The starting design was a 77-residue minibinder that laid its first and third helices against a largely helical surface of its target, an HTH luxR-type domain-containing protein from Paracoccaceae. All structures and outcomes described here were computed, and none was checked by experiment.

Target sequence: MTALPPNAFTAHGSMGLHVMAAMAHFGTSRLSEREAEVAQLILQGHSSKVIARMLGNSPETVKVFRKRIHTKLGLATSAELFSLFLAALCAAPHGSTDDPLIHLN

Starting design: QTLQEIFDEFFEKMQPEFDEVLEKIEDSDDAEEKKNLLKTFFDEFVKKEAEVKLEGKEKALELLEVYFEIFAENVAN

Modelled complex:
Amino acid sequence: MTALPPNAFTAHGSMGLHVMAAMAHFGTSRLSEREAEVAQLILQGHSSKVIARMLGNSPETVKVFRKRIHTKLGLATSAELFSLFLAALCAAPHGSTDDPLIHLN
Amino acid sequence: QTLQEIFDEFFEKMQPEFDEVLEKIEDSDDAEEKKNLLKTFFDEFVKKEAEVKLEGKEKALELLEVYFEIFAENVAN
């Protein structure tokens, strides 16, 4: 038996596309371009060290961006970033290509 | 109950538990341990939400499942 693990796009079709679109645009309405990019990589599960490597920055620079993101989005804890994204993901219409944050409220 | 309301309940119930998981993941160098921590959290979240018989929750849980699969793959690198 071949164990073919389903991935988000194969197993879920339009749901997978919705998640990826929301992820790709998260924060662009409220953060700088760099801050949004860092926030999106955090939401994908990357550590500060990995993000620093991917963007060509020091880990300390990434930590500064994390603080700015938390301040601009009104977040007190790391989990609040994830909770905010998930709320926005659920609020955003399927097929939208805008920042899912604009659909909250 | 809307998807937004289901999500607000997640915010109230599970956020402290997720903060603990994130701290443990940050402290771990073991990719398998990190995956298991996330899987345990997600399984518990789904179990608690299954106890709530609300319209629309299945779509919210499906979106979360997709998201956590992506998250877990990247946490392990």

From helix 1, the binder's Phe7, Phe11 and Phe18 lay along the target helix spanning Ser78 to Cys90. From helix 3, Tyr67 reached into a hydrophobic patch formed by the target's Val19, Met23, Leu43, Phe82, Phe85 and Leu86, and hydrogen-bonded to the Leu43 backbone. The far end of helix 3 met the target's Gln44, Gly45 and His46.

The first round introduced I70Y and F71E. Predicted affinity for the target worsened. Ile70 had rested on the target's Val19, and Phe71 on Leu43, Gly45 and Phe82. The variant could not be placed reliably, but a carboxylate would plausibly be costly among such nonpolar neighbors, and the larger tyrosine may have added crowding.

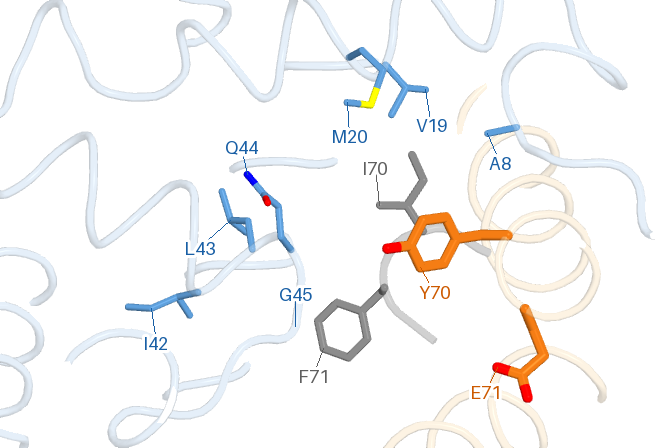
I70Y and F71E, laid onto the earlier pose near the target's Val19, Leu43 and Gly45, with old side chains gray, new ones orange and target residues blue. Throughout, dashed lines are the polar contacts of just the one model drawn; the description keeps to bonds found in a majority of the models.

With V66L and Y67R, the second round gave a worse predicted binder than the working design, which was still the starting sequence. Val66 had touched the target's His12 and Val19, beside the patch filled by Tyr67. No dependable pose emerged. The likelier culprit was arginine, which would bring a charge to a surface suited to an aromatic ring.

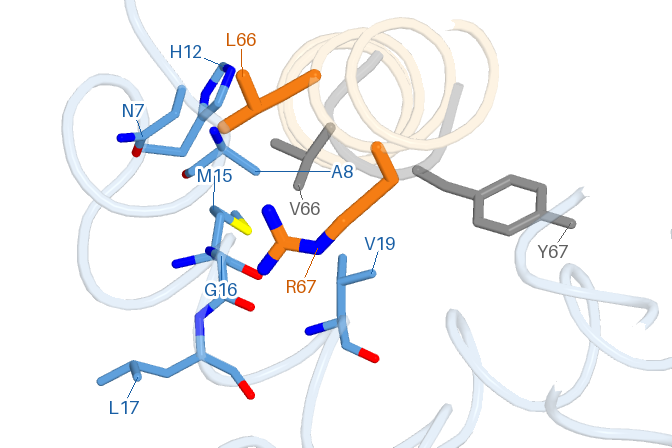
Y67R and V66L, laid onto the earlier pose near the target's His12, Met15 and Val19.

Round three paired F11Y with E65D, a downgrade to modeled binding. Phe11 had leaned on the target's Ser83, whereas Glu65 only grazed His12. The variant's placement was uncertain, so it remained unclear why two such conservative mutations fared poorly.

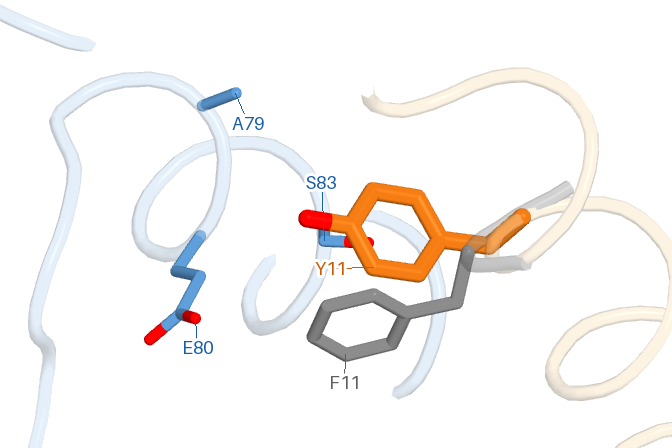
F11Y beside the target's Ala79, Glu80 and Ser83.

The E65N and F71L variant of round four showed essentially unchanged predicted binding. Asn65 made no lasting contact with the target. Leu71 kept the old ring's contact with Phe82 and touched Gln44 in place of Leu43 and Gly45. Together with the first round, this suggested that nonpolar character mattered more than aromaticity at position 71. The working design stayed as it was.

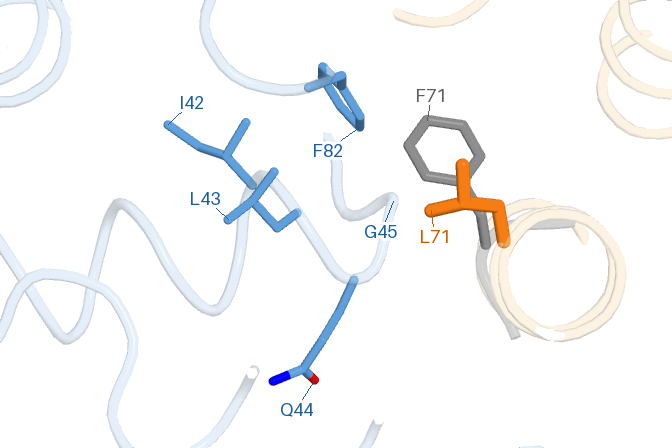
F71L among the target's Leu43, Gln44, Gly45 and Phe82.

Modeling suggested that, upon V66S and E69Y in round five, the binder roughly retained its affinity. Serine offered less nonpolar surface than Val66 had presented to the target's His12 and Val19, while tyrosine replaced a glutamate that only brushed Ala8 and His12. Without a trustworthy pose, the tie was weak evidence of tolerance, and neither mutation was kept.

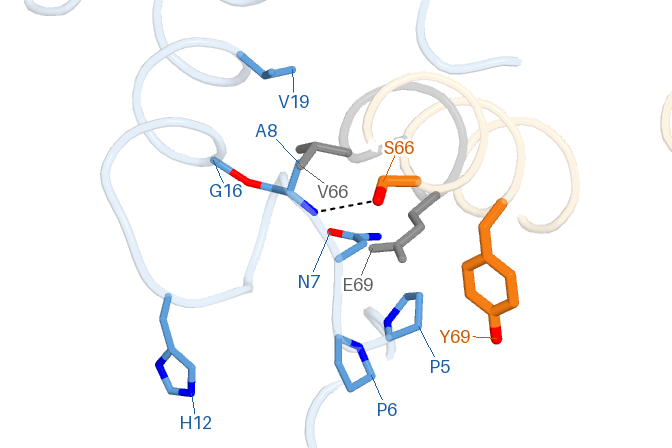
V66S and E69Y near the target's Ala8, His12 and Val19.

Predicted binding after F7L and V66I, in round six, was about the same. Leu7 still reached the target's Cys90 but lost the phenylalanine's contact with Leu86. Ile66 added Met15 and Gly16 to the surface that valine had covered. The loss and gain may have canceled, and the pair was set aside.

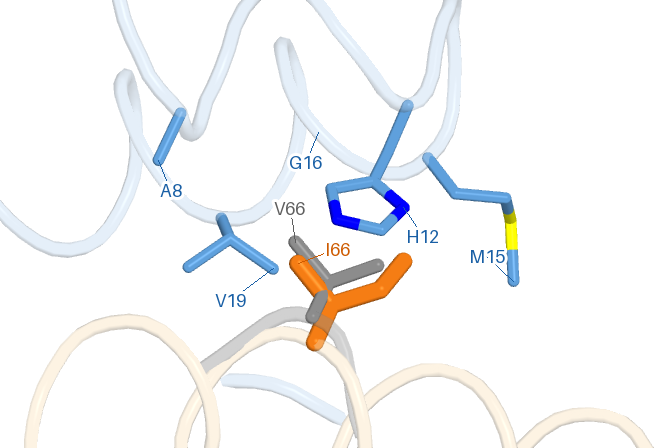
V66I against the target's His12, Met15, Gly16 and Val19.

Round seven brought L63E and Y67A. Computed affinity fell. Leu63 had nestled among the target's Met15, Leu89 and Cys90, so the pair put a charge in one hydrophobic site and removed the ring from the next. Either could explain the decline, and the variant had no convincing pose.

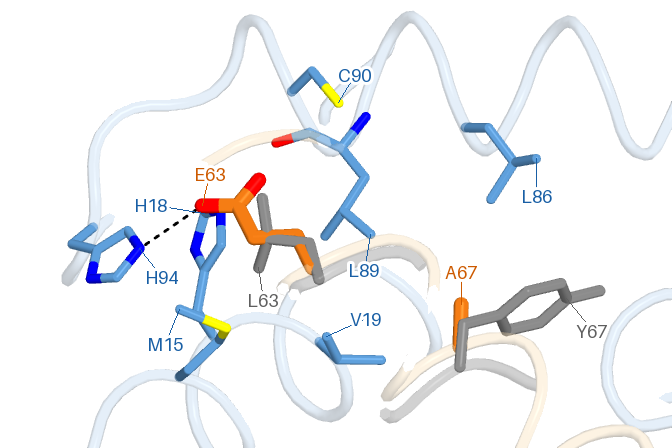
L63E and Y67A near the target's Met15, Val19, Leu86, Leu89 and Cys90.

In round eight, the K59R and N74S variant was a far better predicted binder than the working design. Lys59 had scarcely reached the target's Met15, but Arg59 hydrogen-bonded to the backbone of Cys90 and Ala92, as suits a guanidinium group with several donors. Ser74 preserved the asparagine's bond to the Gln44 backbone and turned simple contact with His46 into a hydrogen bond.

Helix 1 also adjusted: its Asp8 bonded to the target's Ser83, though close to the like-charged Glu80, and its Asp19 lost bonds to Thr77 and Ala79. New polar anchors at both ends of the helix 3 contact surface probably helped, although their shares could not be separated. This variant became the working design.

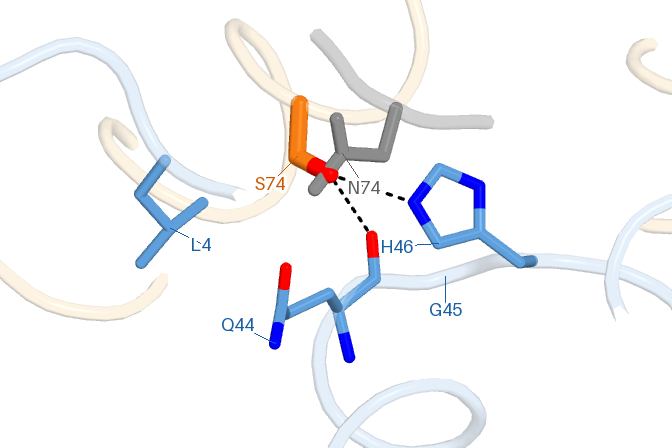
N74S beside the target's Gln44, Gly45 and His46.

Round nine combined L64Y and E69A, a large downgrade to predicted binding. Tyr64 kept the leucine's contact with the target's Leu86 and added Cys90. Glu69, however, had by now formed a hydrogen bond to the target's His12, which alanine could not supply. That loss, or the strain of fitting a larger ring, may have outweighed the extra packing.

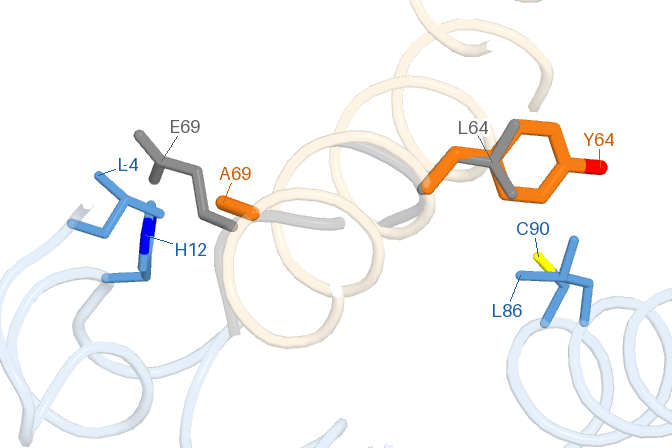
L64Y and E69A with the target's His12, Leu86 and Cys90.

The F18L and A60L variant of round ten showed poorer modeled binding. Leu18 touched the target's Ala79 as well as Phe82, the old ring's partner, and Leu60 was as marginal to Cys90 as alanine had been. The binder shifted as a whole, giving up the contact of its Gln4 with Ala87 and the bond from its Asp8 to Ser83. The local contacts did not reveal which mutation was responsible.

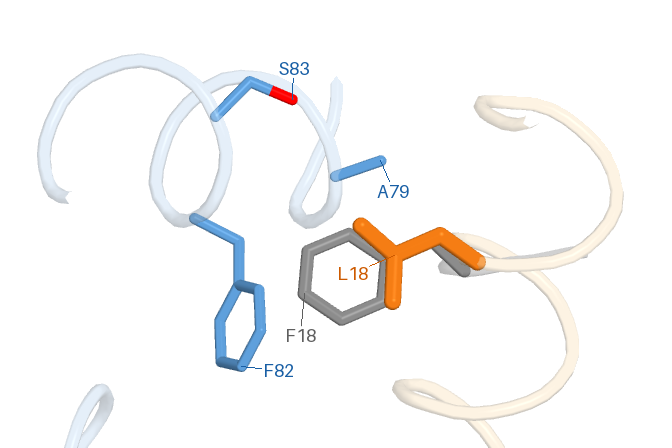
F18L near the target's Ala79, Phe82 and Ser83, with the old binder laid onto the new pose.

Modeling suggested that, upon E26D and V66T in round eleven, the binder gained affinity. Asp26, like the glutamate before it, lay at the fringe near the target's Ser47. Thr66, similar in shape to valine, touched the same His12, Met15 and Val19. Nearby, the binder's Ile70 came to rest on His12 and its Glu73 hydrogen-bonded to it, so the benefit may have been indirect. Both mutations were carried forward.

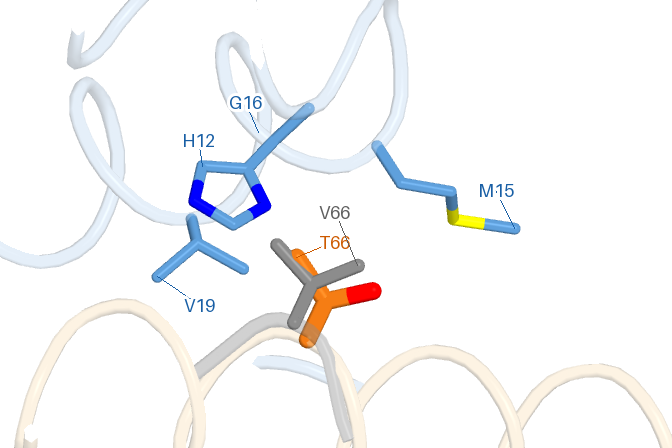
V66T against the target's His12, Met15 and Val19.

Predicted binding after F11I and R59L, in round twelve, was much weaker. Phe11 had come to span the target's Ala79, Phe82, Ser83 and Leu86, of which isoleucine reached only Ala79. Leu59 lay against Met15 but could not reproduce the arginine's bonds to the Cys90 and Ala92 backbone. Both losses probably contributed.

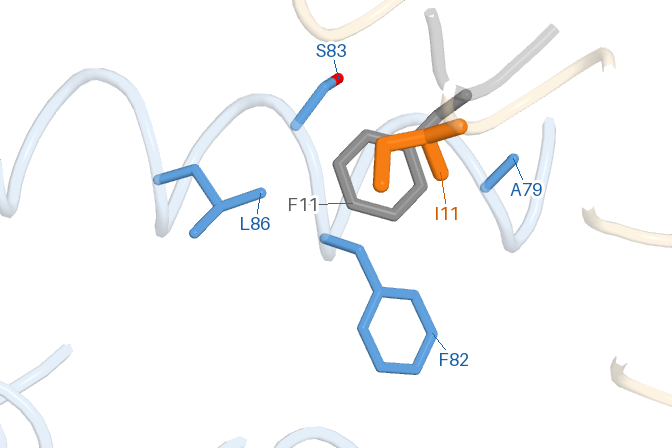
F11I near the target's Ala79, Phe82, Ser83 and Leu86.

Round thirteen introduced F18L and E69Q. Predicted affinity improved greatly. Leu18 gave up the ring's contact with the target's Phe82 and found no stable replacement. Gln69 kept both the packing and the hydrogen bond with His12, showing that this interaction needed no negative charge in the model, and the binder's Glu12 settled against Ala79. These modest changes did not explain the size of the gain. Since F18L had also appeared in a poorer variant, its effect seemed to depend on context. The pair entered the working design.

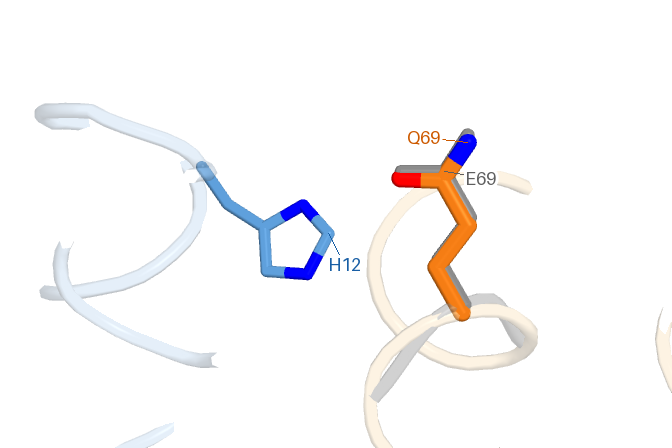
E69Q beside the target's His12.

With Q4K and E12K, round fourteen gave about as good a predicted binder as the working design. Lys4 added the target's Ser83 to the glutamine's contacts with Leu84 and Ala87. Lys12 removed a like-charge pairing with the target's Glu80, but forfeited the glutamate's hydrogen bond to Thr77 and only skimmed Ala79. The trade appeared even and was not adopted.

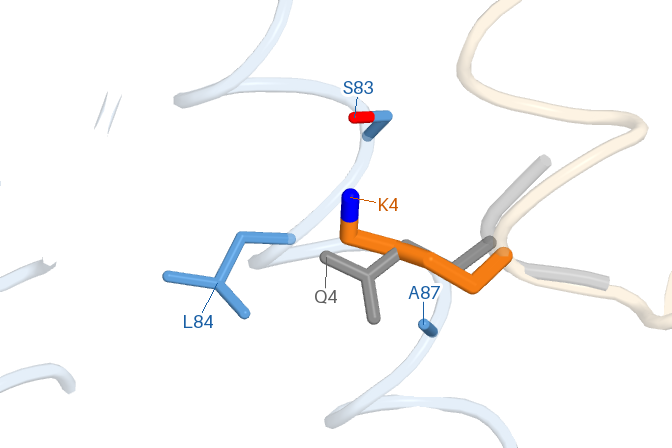
Q4K alongside the target's Ser83, Leu84 and Ala87.

In round fifteen, P16K and D30S amounted to a severe downgrade in computed binding. Neither position, one in helix 1 and the other in a loop, held steady contact with the target before or after. The contacts offered no explanation, though an effect on the binder's own shape was possible.

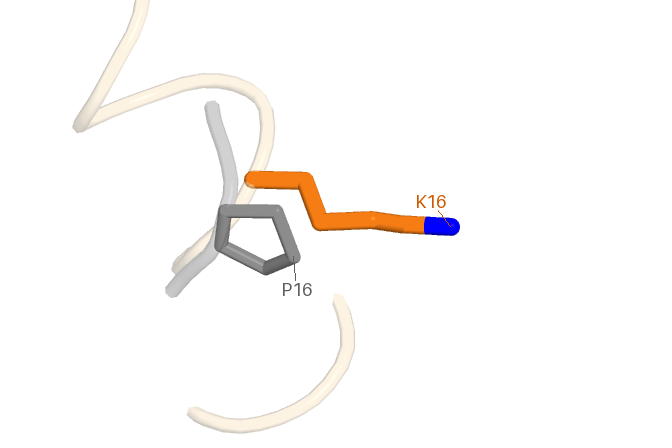
P16K, with no target residue close enough to be drawn.

The F11A and Y67M variant of round sixteen showed far poorer predicted binding and could not be positioned with confidence. Alanine removed the ring that had covered the target's Ala79, Phe82 and Leu86. Methionine, although hydrophobic, lacked both the tyrosine's broad face and a hydroxyl for the Leu43 backbone. Both helices had probably lost their main support.

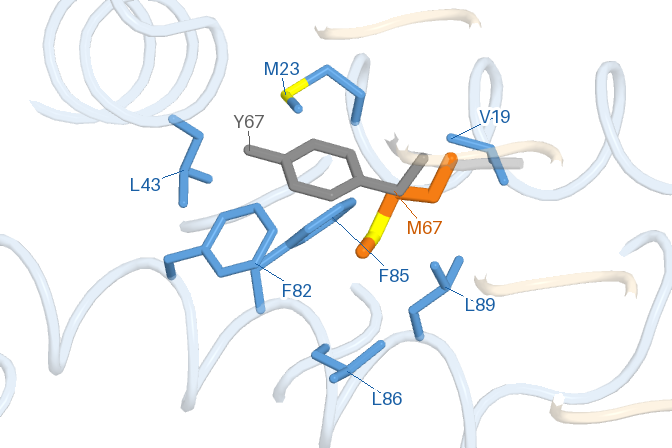
Y67M among the target's Val19, Met23, Leu43, Phe85 and Leu86.

Modeling suggested that, upon Q15E and E62K in round seventeen, the binder retained its affinity. Glu15 hydrogen-bonded to the target's Ser78, which glutamine had only brushed. Lys62 lay against Met15 just as glutamate had, suggesting that this contact relied on the side chain's aliphatic stem more than its charge. The working design was left unchanged.

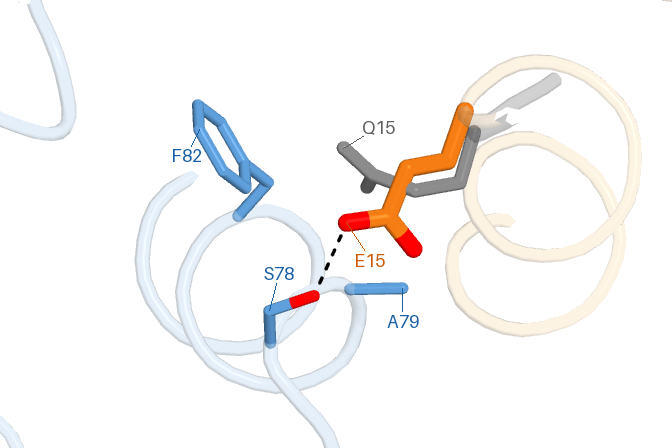
Q15E near the target's Ser78, Ala79 and Phe82.

Predicted binding after F11Y and T66Y, in round eighteen, was much weaker, and no reliable pose was found. Tyr11 would carry a hydroxyl toward the nonpolar surface of the target's Ala79, Phe82 and Leu86. Tyr66 would need far more room against Met15 and Val19 than threonine had. F11Y had now appeared in two poorer variants, though never alone.

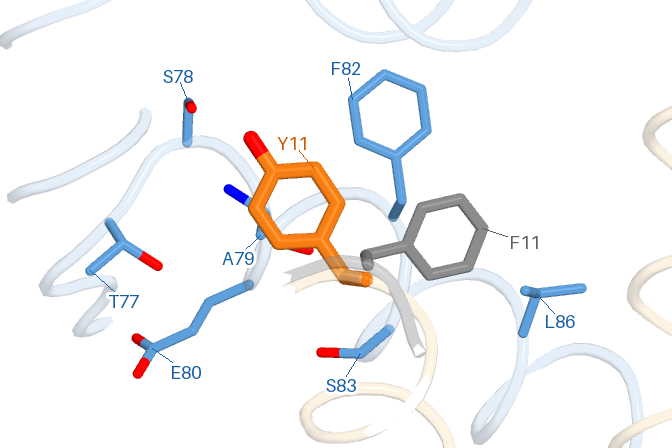
F11Y, laid onto the earlier pose near the target's Ala79, Phe82, Ser83 and Leu86.

The best design was therefore the one from round thirteen, carrying F18L, E26D, K59R, V66T, E69Q and N74S. Its modeled interface was confident, and its predicted binding was far better than that of the starting design.

Final design: QTLQEIFDEFFEKMQPELDEVLEKIDDSDDAEEKKNLLKTFFDEFVKKEAEVKLEGKERALELLETYFQIFAESVAN

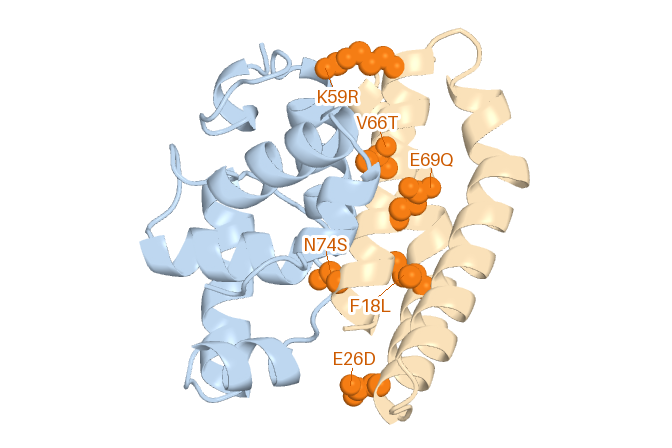
The whole final complex, with the target pale blue, the binder pale orange and the side chains that differ from the start as orange spheres.

For this target, the predictions favored a hydrophobic center with polar anchors around it. The binder's Tyr67 filled the patch between the target's Val19, Leu43 and Leu86, and its Phe11 covered Ala79, Phe82 and Leu86. Every variant that replaced either ring fared worse, although each also carried another mutation. Nonpolar side chains at binder positions 7, 63, 64, 70 and 71 completed the center, and a compact residue such as threonine suited position 66.

At the rim, the models favored Arg59 for the target's Cys90 backbone, Ser74 for Gln44 and His46, and hydrogen-bonding residues such as Gln69 and Glu73 for His12. Binder positions 4, 12, 15 and 62 appeared to tolerate changes of charge. The predictions argued against charges at positions 63, 67 and 71, tyrosine in place of Phe11, stripping the polar groups from positions 59 and 69, and assuming that residues away from the interface could be changed freely.